# Shaping a minibinder against BtrG

We begin with a helical minibinder of 74 residues, sitting with its second helix laid against the target, the butirosin biosynthesis protein BtrG from Enterococcus. Every structure and binding effect we discuss is computed rather than measured.

Here is the target: MNHELSKTLPLFTYGSLMENFFNYELYLKDRIKEKPQKARMKGELYHLDTKGYPALLPGSQWVYGEVLELLDFEQDIQVLDQLEGFNQGVPNEYHREKTTVYGWNETTQSYDRPLTAYVYRYAVEHDPTFEQHRILLATGDWRHYMEKNTTKTSEKQES

And here is the starting binder: MIEEAARMIARQPGLTPQQVAVRAFALMLYYGIRPDGPDYDSVLRRVVAVLREYFPPEEVEEIRRNIERLRRAQ

Predicted structure:
Amino acid sequence: MNHELSKTLPLFTYGSLMENFFNYELYLKDRIKEKPQKARMKGELYHLDTKGYPALLPGSQWVYGEVLELLDFEQDIQVLDQLEGFNQGVPNEYHREKTTVYGWNETTQSYDRPLTAYVYRYAVEHDPTFEQHRILLATGDWRHYMEKNTTKTSEKQES
Amino acid sequence: MIEEAARMIARQPGLTPQQVAVRAFALMLYYGIRPDGPDYDSVLRRVVAVLREYFPPEEVEEIRRNIERLRRAQ
């Protein structure tokens, strides 16, 4: 079966599944082969203000994230599919799709290493409130957005 | 501890009871708590106890029912 060779595809993450974010810490930290690598893909990235996590849609901007490989793809992807609301017998929250991503190359200092990966694209057609709560991230960089905003809003505050 | 992670889930804004259930069940799977395993019921009770600190009783029950629905689908 020729398609069996693609079962070990890497995952591109752009939100809370990125290293040092809460869903990475909860679900990925001990389930990946190696440290996630910097990568980017074409798309259009939003933060969902009322939900606290991002939505990736099709588009022509650069979206910055990470690529990783799961230890046991078939087992581990089922946990992530459940987490992301893909194929759970109800309308999807995200769709898991194949896409081209470009990994970071330290030698050339550029994103010039293409590979095929899975990505969770937001199922905007199932979110009637999207337009009221979306925040376009023109930089395509949710880590930067959250690090600035989380530091300010980590409630803590000062002192 | 799974309780600290459950609190992280419960504090996420904008989650419906179904979304909380999905994340709680995924958390249990991640911690190696198998649906048919000997520790499932005790760990579920610990997770539910955390959820009671954040949600009204009727929502906690809805979350629990949804977790059990996910368990049966395994």

Along the binder's helix 2, Val22 rests on target Leu83 and Phe25 on target Gln82. Binder Arg23, Ala26, Leu27 and Tyr30 gather around target Tyr27, with Tyr30 also reaching target Arg31. From helix 1 and the following loop, Met8 and Gln12 meet target Phe22, and Ile9 meets target Leu26. Each round mutates the best design so far, which we call the reference.

## Round 1: Gln12His

Binder Gln12, in the loop that leans on target Phe22, becomes histidine. In silico, this mutation should raise affinity greatly, and it enters the reference. His12 touches the same phenylalanine. The partner is unchanged, so the likely gain is in fit: a flat, rigid ring may suit an aromatic neighbour better than a flexible amide does.

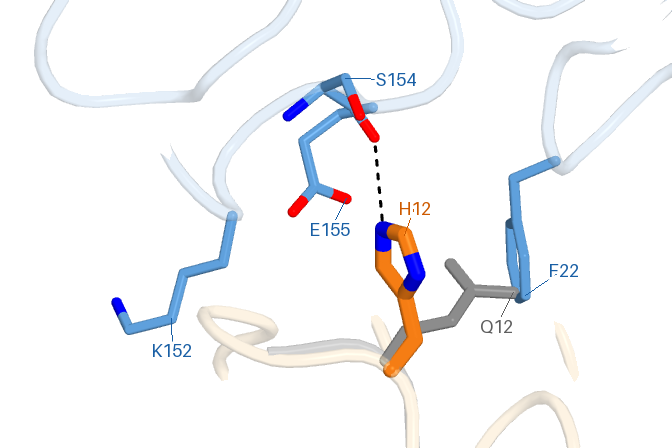
Gln12His, with the old binder laid onto the new pose, the old side chain gray, the new one orange, and target residues including Phe22 blue. Here and below, any dashes link polar atoms that lie close in one sampled model; the text goes by what most predictions agree on, which may be fewer bonds.

## Round 2: Val22Asn and Arg23His

Binder Val22, resting on target Leu83, becomes asparagine, while Arg23, whose backbone hydrogen-bonds to target Tyr27, becomes histidine. Bearing both substitutions, the binder is predicted to bind more strongly, and we carry both forward.

Asn22 hydrogen-bonds to target Gln82 and the backbone of Leu83. His23 keeps the backbone bond, adds another hydrogen bond to Tyr27, and nestles among target Phe22, Tyr27 and Leu83, although binder Leu27 leaves Tyr27. Either new side chain could explain the gain.

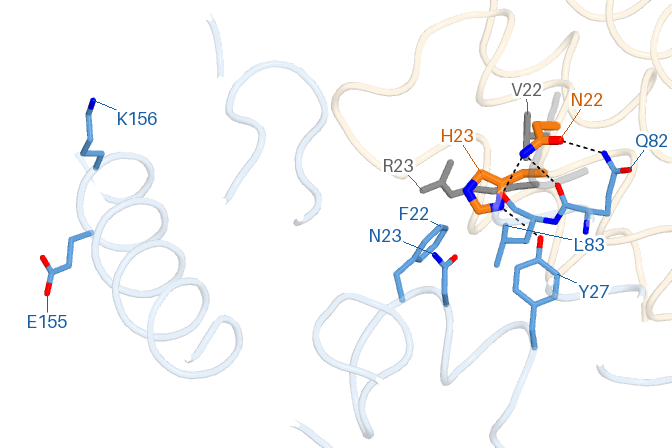
Val22Asn and Arg23His, with target residues including Phe22, Tyr27, Gln82 and Leu83.

## Round 3: Leu70Ile

On binder helix 4, Leu70 only grazes target Gln82. According to the prediction, the Leu70Ile variant binds better than the reference, and so replaces it.

Ile70 settles against target Gln88, which now hydrogen-bonds to binder Asn22 instead of binder Gln74. Asn22 also packs against target Leu83, and binder Gln19 against target Tyr53. Moving the side chain's branch closer to the backbone seems to adjust how the wider interface sits.

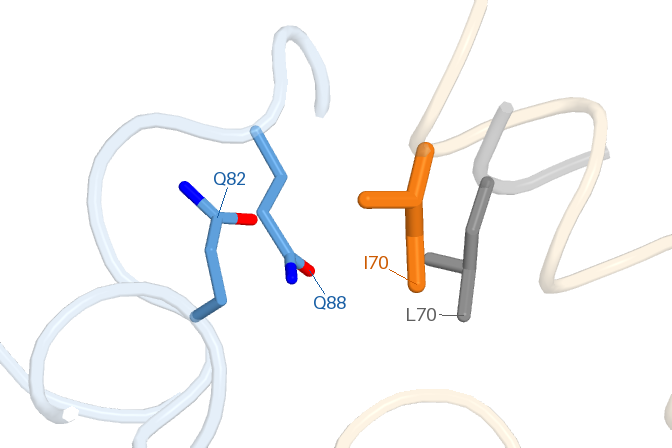
Leu70Ile, with target Gln82 and Gln88.

## Round 4: Ile70Glu

Now binder Ile70, lying against target Gln88, becomes glutamate. In silico, this should lower affinity, so the reference stands. Glu70 only brushes target Gln82 and Gln88. Some hydrogen bonds form elsewhere, but binder Met8 leaves target Phe22 and binder Gln19 leaves target Tyr53. A carboxylate that prefers water is probably a poor substitute for isoleucine's nonpolar surface.

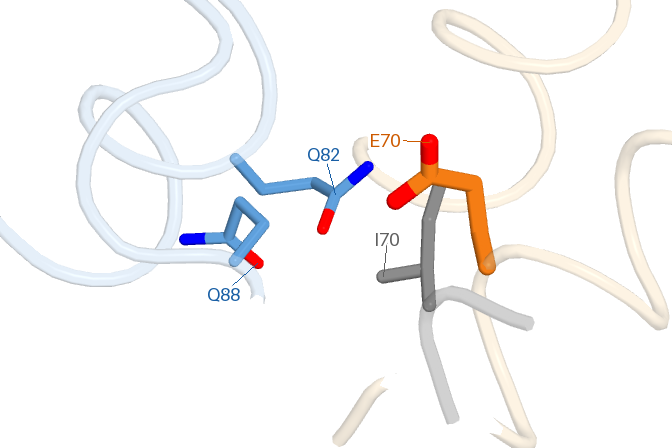
Ile70Glu, with target Gln82 and Gln88.

## Round 5: Asn22Tyr

Binder Asn22 touches target Leu83 and hydrogen-bonds to target Gln88. With tyrosine there, the binder is expected to bind far less strongly. Despite its size, Tyr22 makes only a glancing contact with target Gln82, and binder Ala26 and Leu29 come away from target Val79. The ring probably cannot fit where the small amide sits.

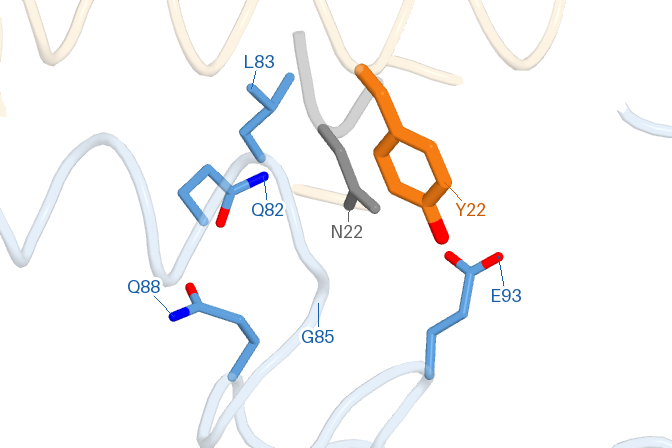
Asn22Tyr, with target residues including Gln82, Leu83 and Gln88.

## Round 6: Asn22Leu and Ala26Ser

Here binder Asn22, the partner of target Leu83 and Gln88, becomes leucine. Binder Ala26, tucked against target Tyr27, Val79 and Leu83, becomes serine. The prediction has this variant binding worse than the reference.

Leu22 lies against Gln82 and Leu83, but its side chain cannot hydrogen-bond, and Ser26 retains only Tyr27. The cost may come from losing the amide, from placing a hydroxyl in a greasy spot, or from both.

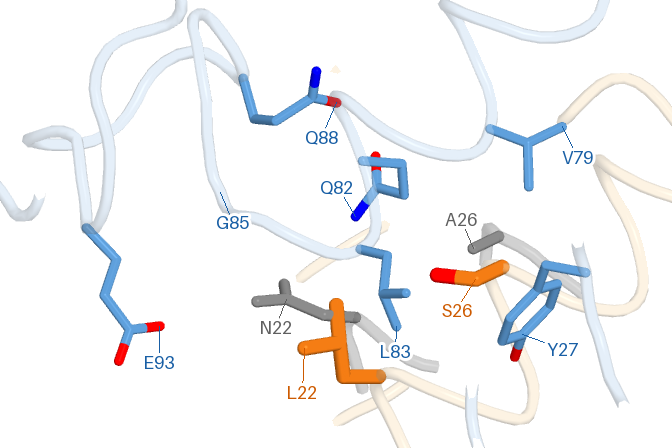
Asn22Leu and Ala26Ser, with target residues including Tyr27, Val79, Gln82 and Leu83.

## Round 7: Arg34Met and Ile70Ser

Binder Arg34, a loop residue skimming target Gln78, becomes methionine, and Ile70, on target Gln88, becomes serine. In silico, the pair should lower affinity sharply. Met34 finds no lasting partner, Ser70 hardly reaches target Gln82, and binder Asn22 loses its bond to Gln88. Lost packing at position 70 is a plausible cause, though the loop mutation may contribute.

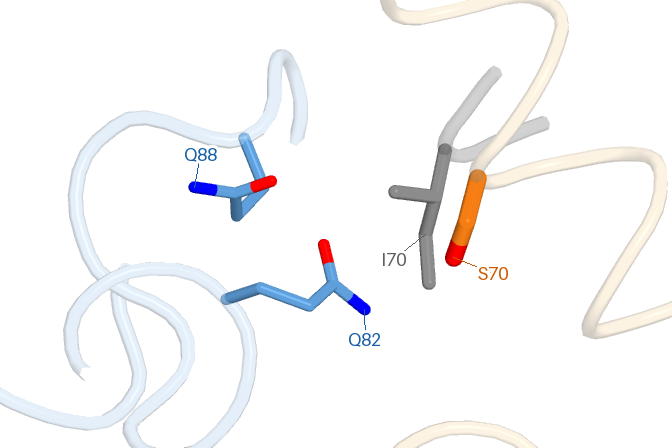
Ile70Ser, with target Gln82 and Gln88.

## Round 8: Ile9Val and Arg69Leu

Binder Ile9, on target Leu26, becomes valine, and binder Arg69, on target Val90, becomes leucine. Bearing these substitutions, the binder is predicted to bind with about the same strength, and we keep the reference. Val9 just brushes target Phe22 and Leu26, while Leu69 has no steady contact. Both original contacts therefore look like minor contributors.

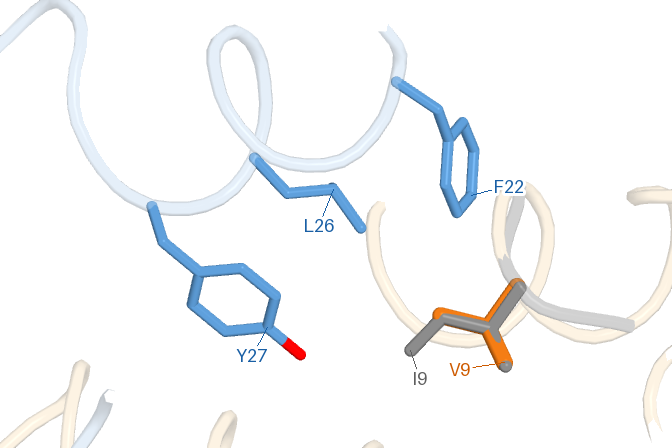
Ile9Val, with target Phe22, Leu26 and Tyr27.

## Round 9: Phe25Thr and Arg69Tyr

Binder Phe25, lying on target Gln82, becomes threonine, and Arg69, on target Val90, becomes tyrosine. According to the prediction, this variant binds worse than the reference.

Tyr69 keeps Val90, and Thr25 both touches Gln82 and hydrogen-bonds to it. However, target Gln88 parts from binder Asn22, Ile70 and Ala73, bonding to Gln74 instead. New hydrogen bonds apparently fail to repay that rearrangement, which either mutation could cause.

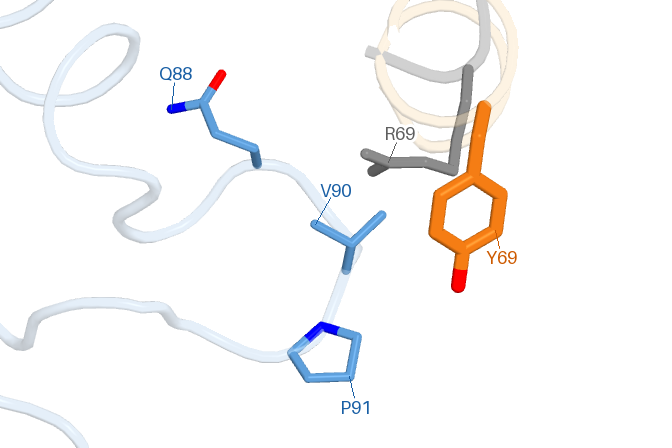
Arg69Tyr, with target Gln88, Val90 and Pro91.

## Round 10: Gln19Asn

Binder Gln19 rests against target Tyr53 and hydrogen-bonds to it. Asparagine offers the same amide on a chain one carbon shorter. In silico, the mutation should lower affinity greatly. Asn19 has no stable contact with the target, and binder Asn22 loses target Leu83 and Gln88 too. Reach seems to matter here, since an amide helps only if it arrives at its partner.

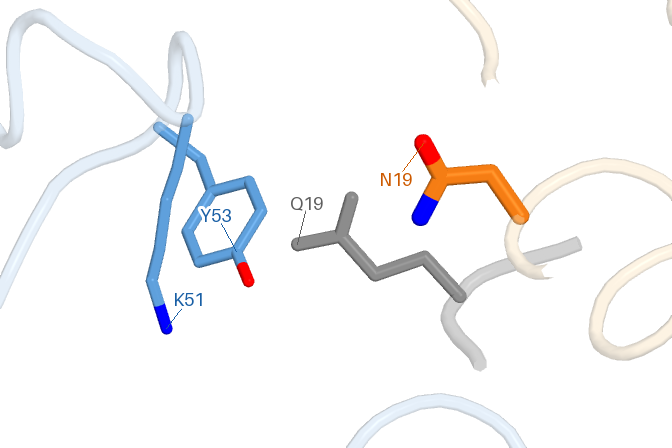
Gln19Asn, with target Lys51 and Tyr53.

## Round 11: Gln18His and Asn22Leu

Binder Gln18, which has no regular target partner, becomes histidine, while Asn22, engaging target Leu83 and Gln88, becomes leucine. With both substitutions, the binder is expected to bind less strongly. His18 stays unengaged, Leu22 merely grazes target Gln82, and binder Gln19 loses target Tyr53. Both variants containing Leu22 fall behind, which suggests a preference for asparagine, although neither tests leucine alone.

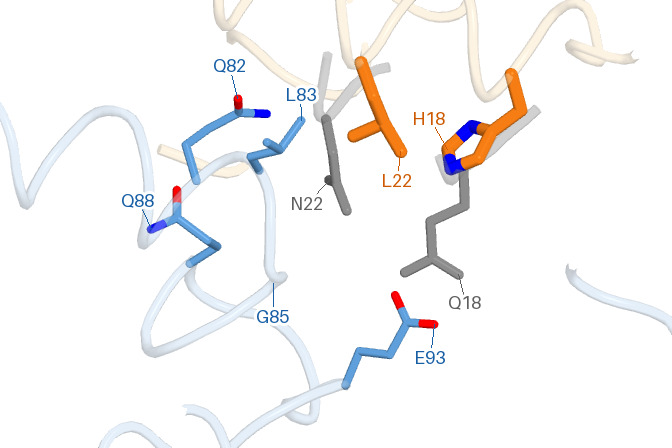
Gln18His and Asn22Leu, with target residues including Gln82, Leu83 and Gln88.

## Round 12: Arg69Gln

Binder Arg69, resting on target Val90, becomes glutamine. The prediction has this variant binding much like the reference, which stays in place. Gln69 scarcely reaches Val90, so neither that packing nor the positive charge appears to count for much.

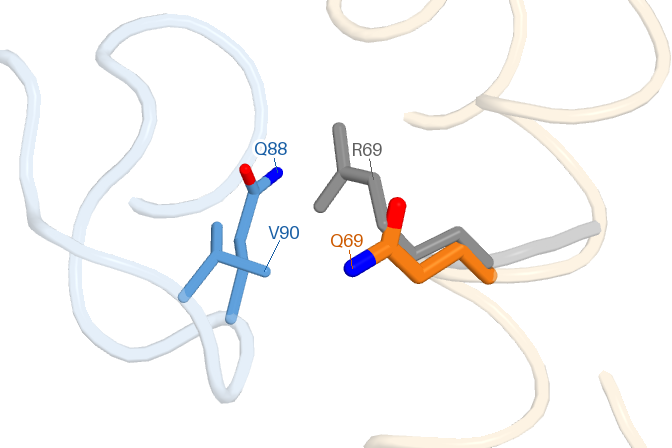
Arg69Gln, with target Gln88 and Val90.

## Round 13: Arg11Leu

On binder helix 1, Arg11 makes no sustained contact with the target, and it becomes leucine. In silico, this should lower affinity. Leu11 is equally unengaged, yet binder Met8 loses target Phe22 and binder Gln19 loses target Tyr53. The local contacts do not explain why.

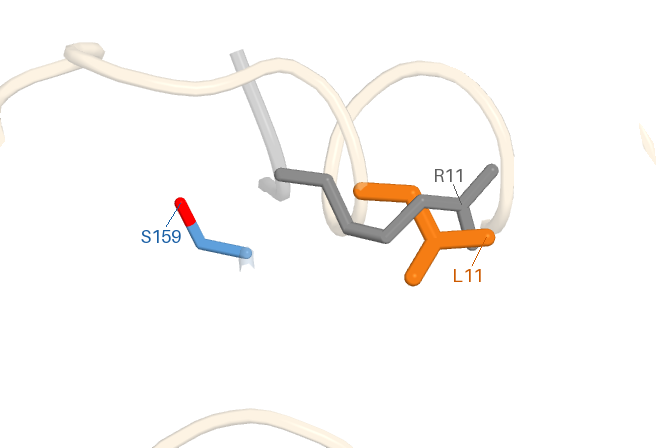
Arg11Leu, with target Ser159.

## Round 14: Met8Leu

Binder Met8 spans target Phe22 and Leu26. Bearing leucine there, the binder has roughly unchanged predicted strength, and the reference keeps methionine. Leu8 holds Phe22 and lets go of Leu26, suggesting that a hydrophobic contact with the phenylalanine is enough.

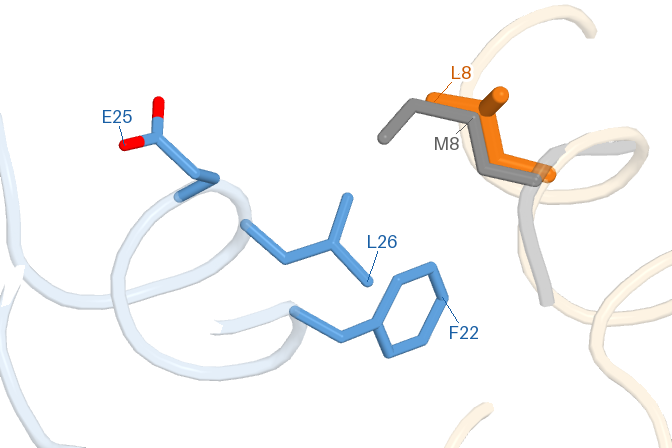
Met8Leu, with target Phe22, Glu25 and Leu26.

## Round 15: Phe25Val

Binder Phe25, whose ring lies against target Gln82, becomes valine. According to the prediction, the variant binds worse than the reference. Val25 still touches Gln82, but binder Asn22 loses target Leu83 and Gln88. The bond to Gln88 also disappears in the Thr25 variant, so the large ring may help position this stretch of helix.

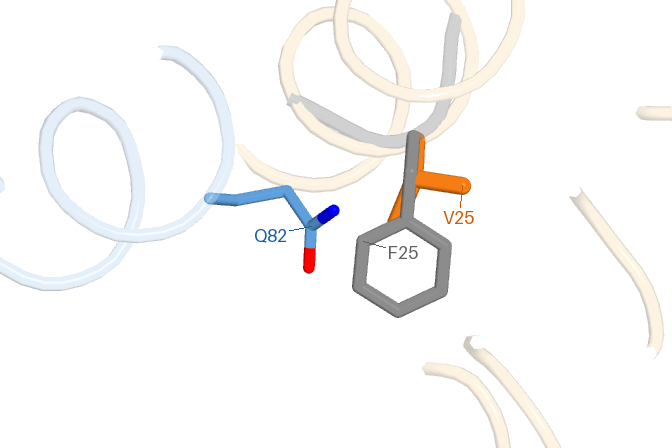
Phe25Val, with target Gln82.

## Round 16: Ala26Leu

Binder Ala26 sits among target Tyr27, Val79 and Leu83, and becomes leucine. In silico, this should lower affinity by a wide margin. Leu26 keeps those neighbours and adds target Gln82, but the binder shifts, pulling Gln19 off target Tyr53 and Asn22 off Leu83. The larger side chain probably acts as a wedge where a methyl group already fills the space.

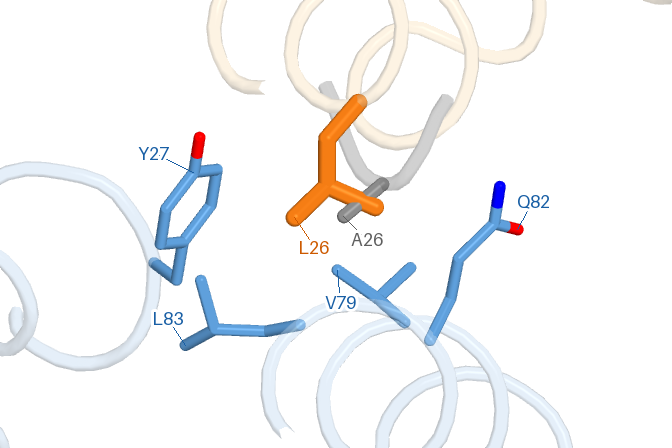
Ala26Leu, with target Tyr27, Val79, Gln82 and Leu83.

## Round 17: Ile70Ala

Binder Ile70, packed against target Gln88, becomes alanine. With this substitution, the binder is predicted to bind far less strongly. Ala70 only skims target Gln82, and binder Met8 and Gln19 lose target Phe22 and Tyr53, respectively. Taken with leucine, glutamate and serine, this suggests that the position needs nonpolar bulk of a particular shape.

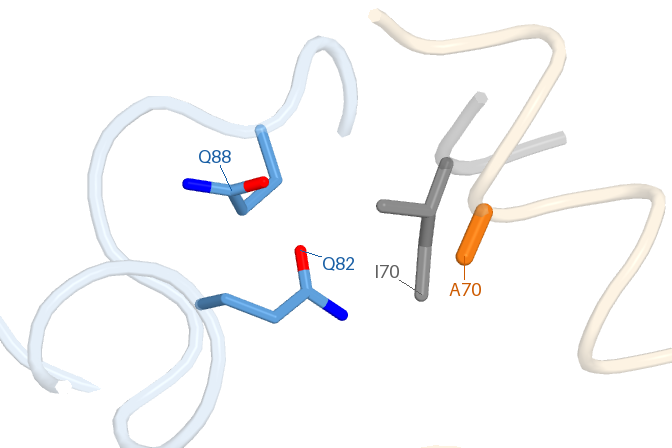
Ile70Ala, with target Gln82 and Gln88.

## Round 18: Arg11His and Asp36Phe

Binder Arg11 becomes histidine and loop residue Asp36 becomes phenylalanine; neither starts with a steady target contact. The prediction has this variant binding far worse than the reference. The new residues find no partners either, while binder Ile9 loses target Leu26 and binder Asn22 loses target Leu83 and Gln88. An effect on the binder's own fold is possible, but the contacts leave the cause open.

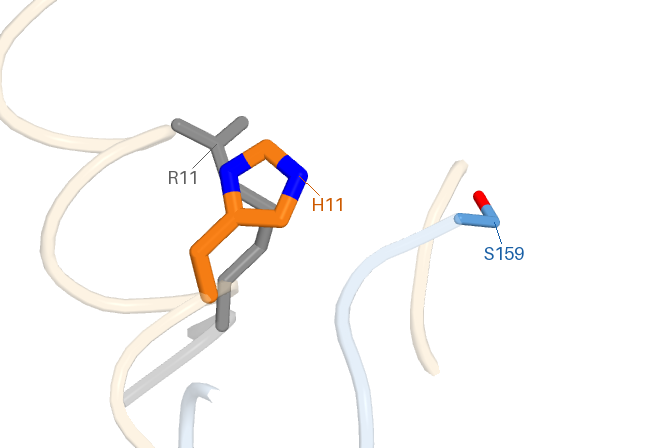
Arg11His, with target Ser159.

## The design with Gln12His, Val22Asn, Arg23His and Leu70Ile

The best design overall is the reference from round 3. Its interface is modelled with confidence, and it is predicted to bind far better than the start.

Here is its sequence: MIEEAARMIARHPGLTPQQVANHAFALMLYYGIRPDGPDYDSVLRRVVAVLREYFPPEEVEEIRRNIERIRRAQ

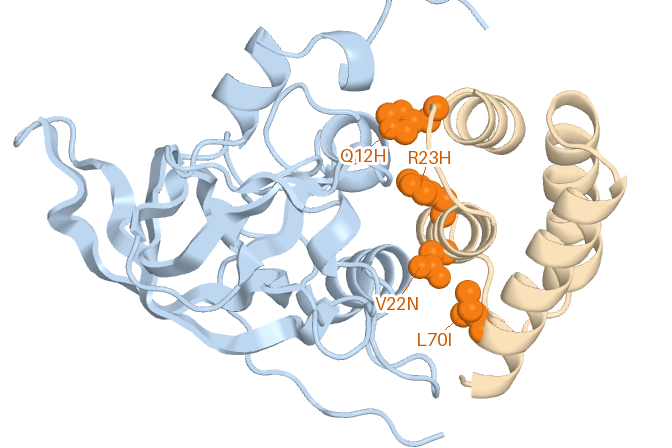
The whole final complex, with the target pale blue, the binder pale orange, and side chains that differ from the start as orange spheres.

## What this target wants

The predictions favor an interface carried by binder helix 2. They favor glutamine at 19, long enough to reach target Tyr53, and a small amide at 22 beside target Leu83 and Gln88. Histidine at 23, introduced only together with Asn22, combines packing and hydrogen bonding at target Tyr27. Position 25 suits a large ring over target Gln82, and position 26 suits a small alanine against target Tyr27, Val79 and Leu83. Binder Leu29 and Tyr30 extend this face, though neither is varied.

On the flanks, the predictions favor histidine at 12 against target Phe22, the largest gain from any round, and isoleucine at 70 against target Gln88. Binder positions 8, 9 and 69 appear more forgiving.

They disfavor bulk at 22 or 26, shorter side chains at 19 or 25, and small or acidic residues at 70. They also counsel care with charged residues outside the interface, such as binder Arg11. Above all, they favor side chains that let binder Gln19 and Asn22 stay seated, because a contact gained locally can cost more elsewhere.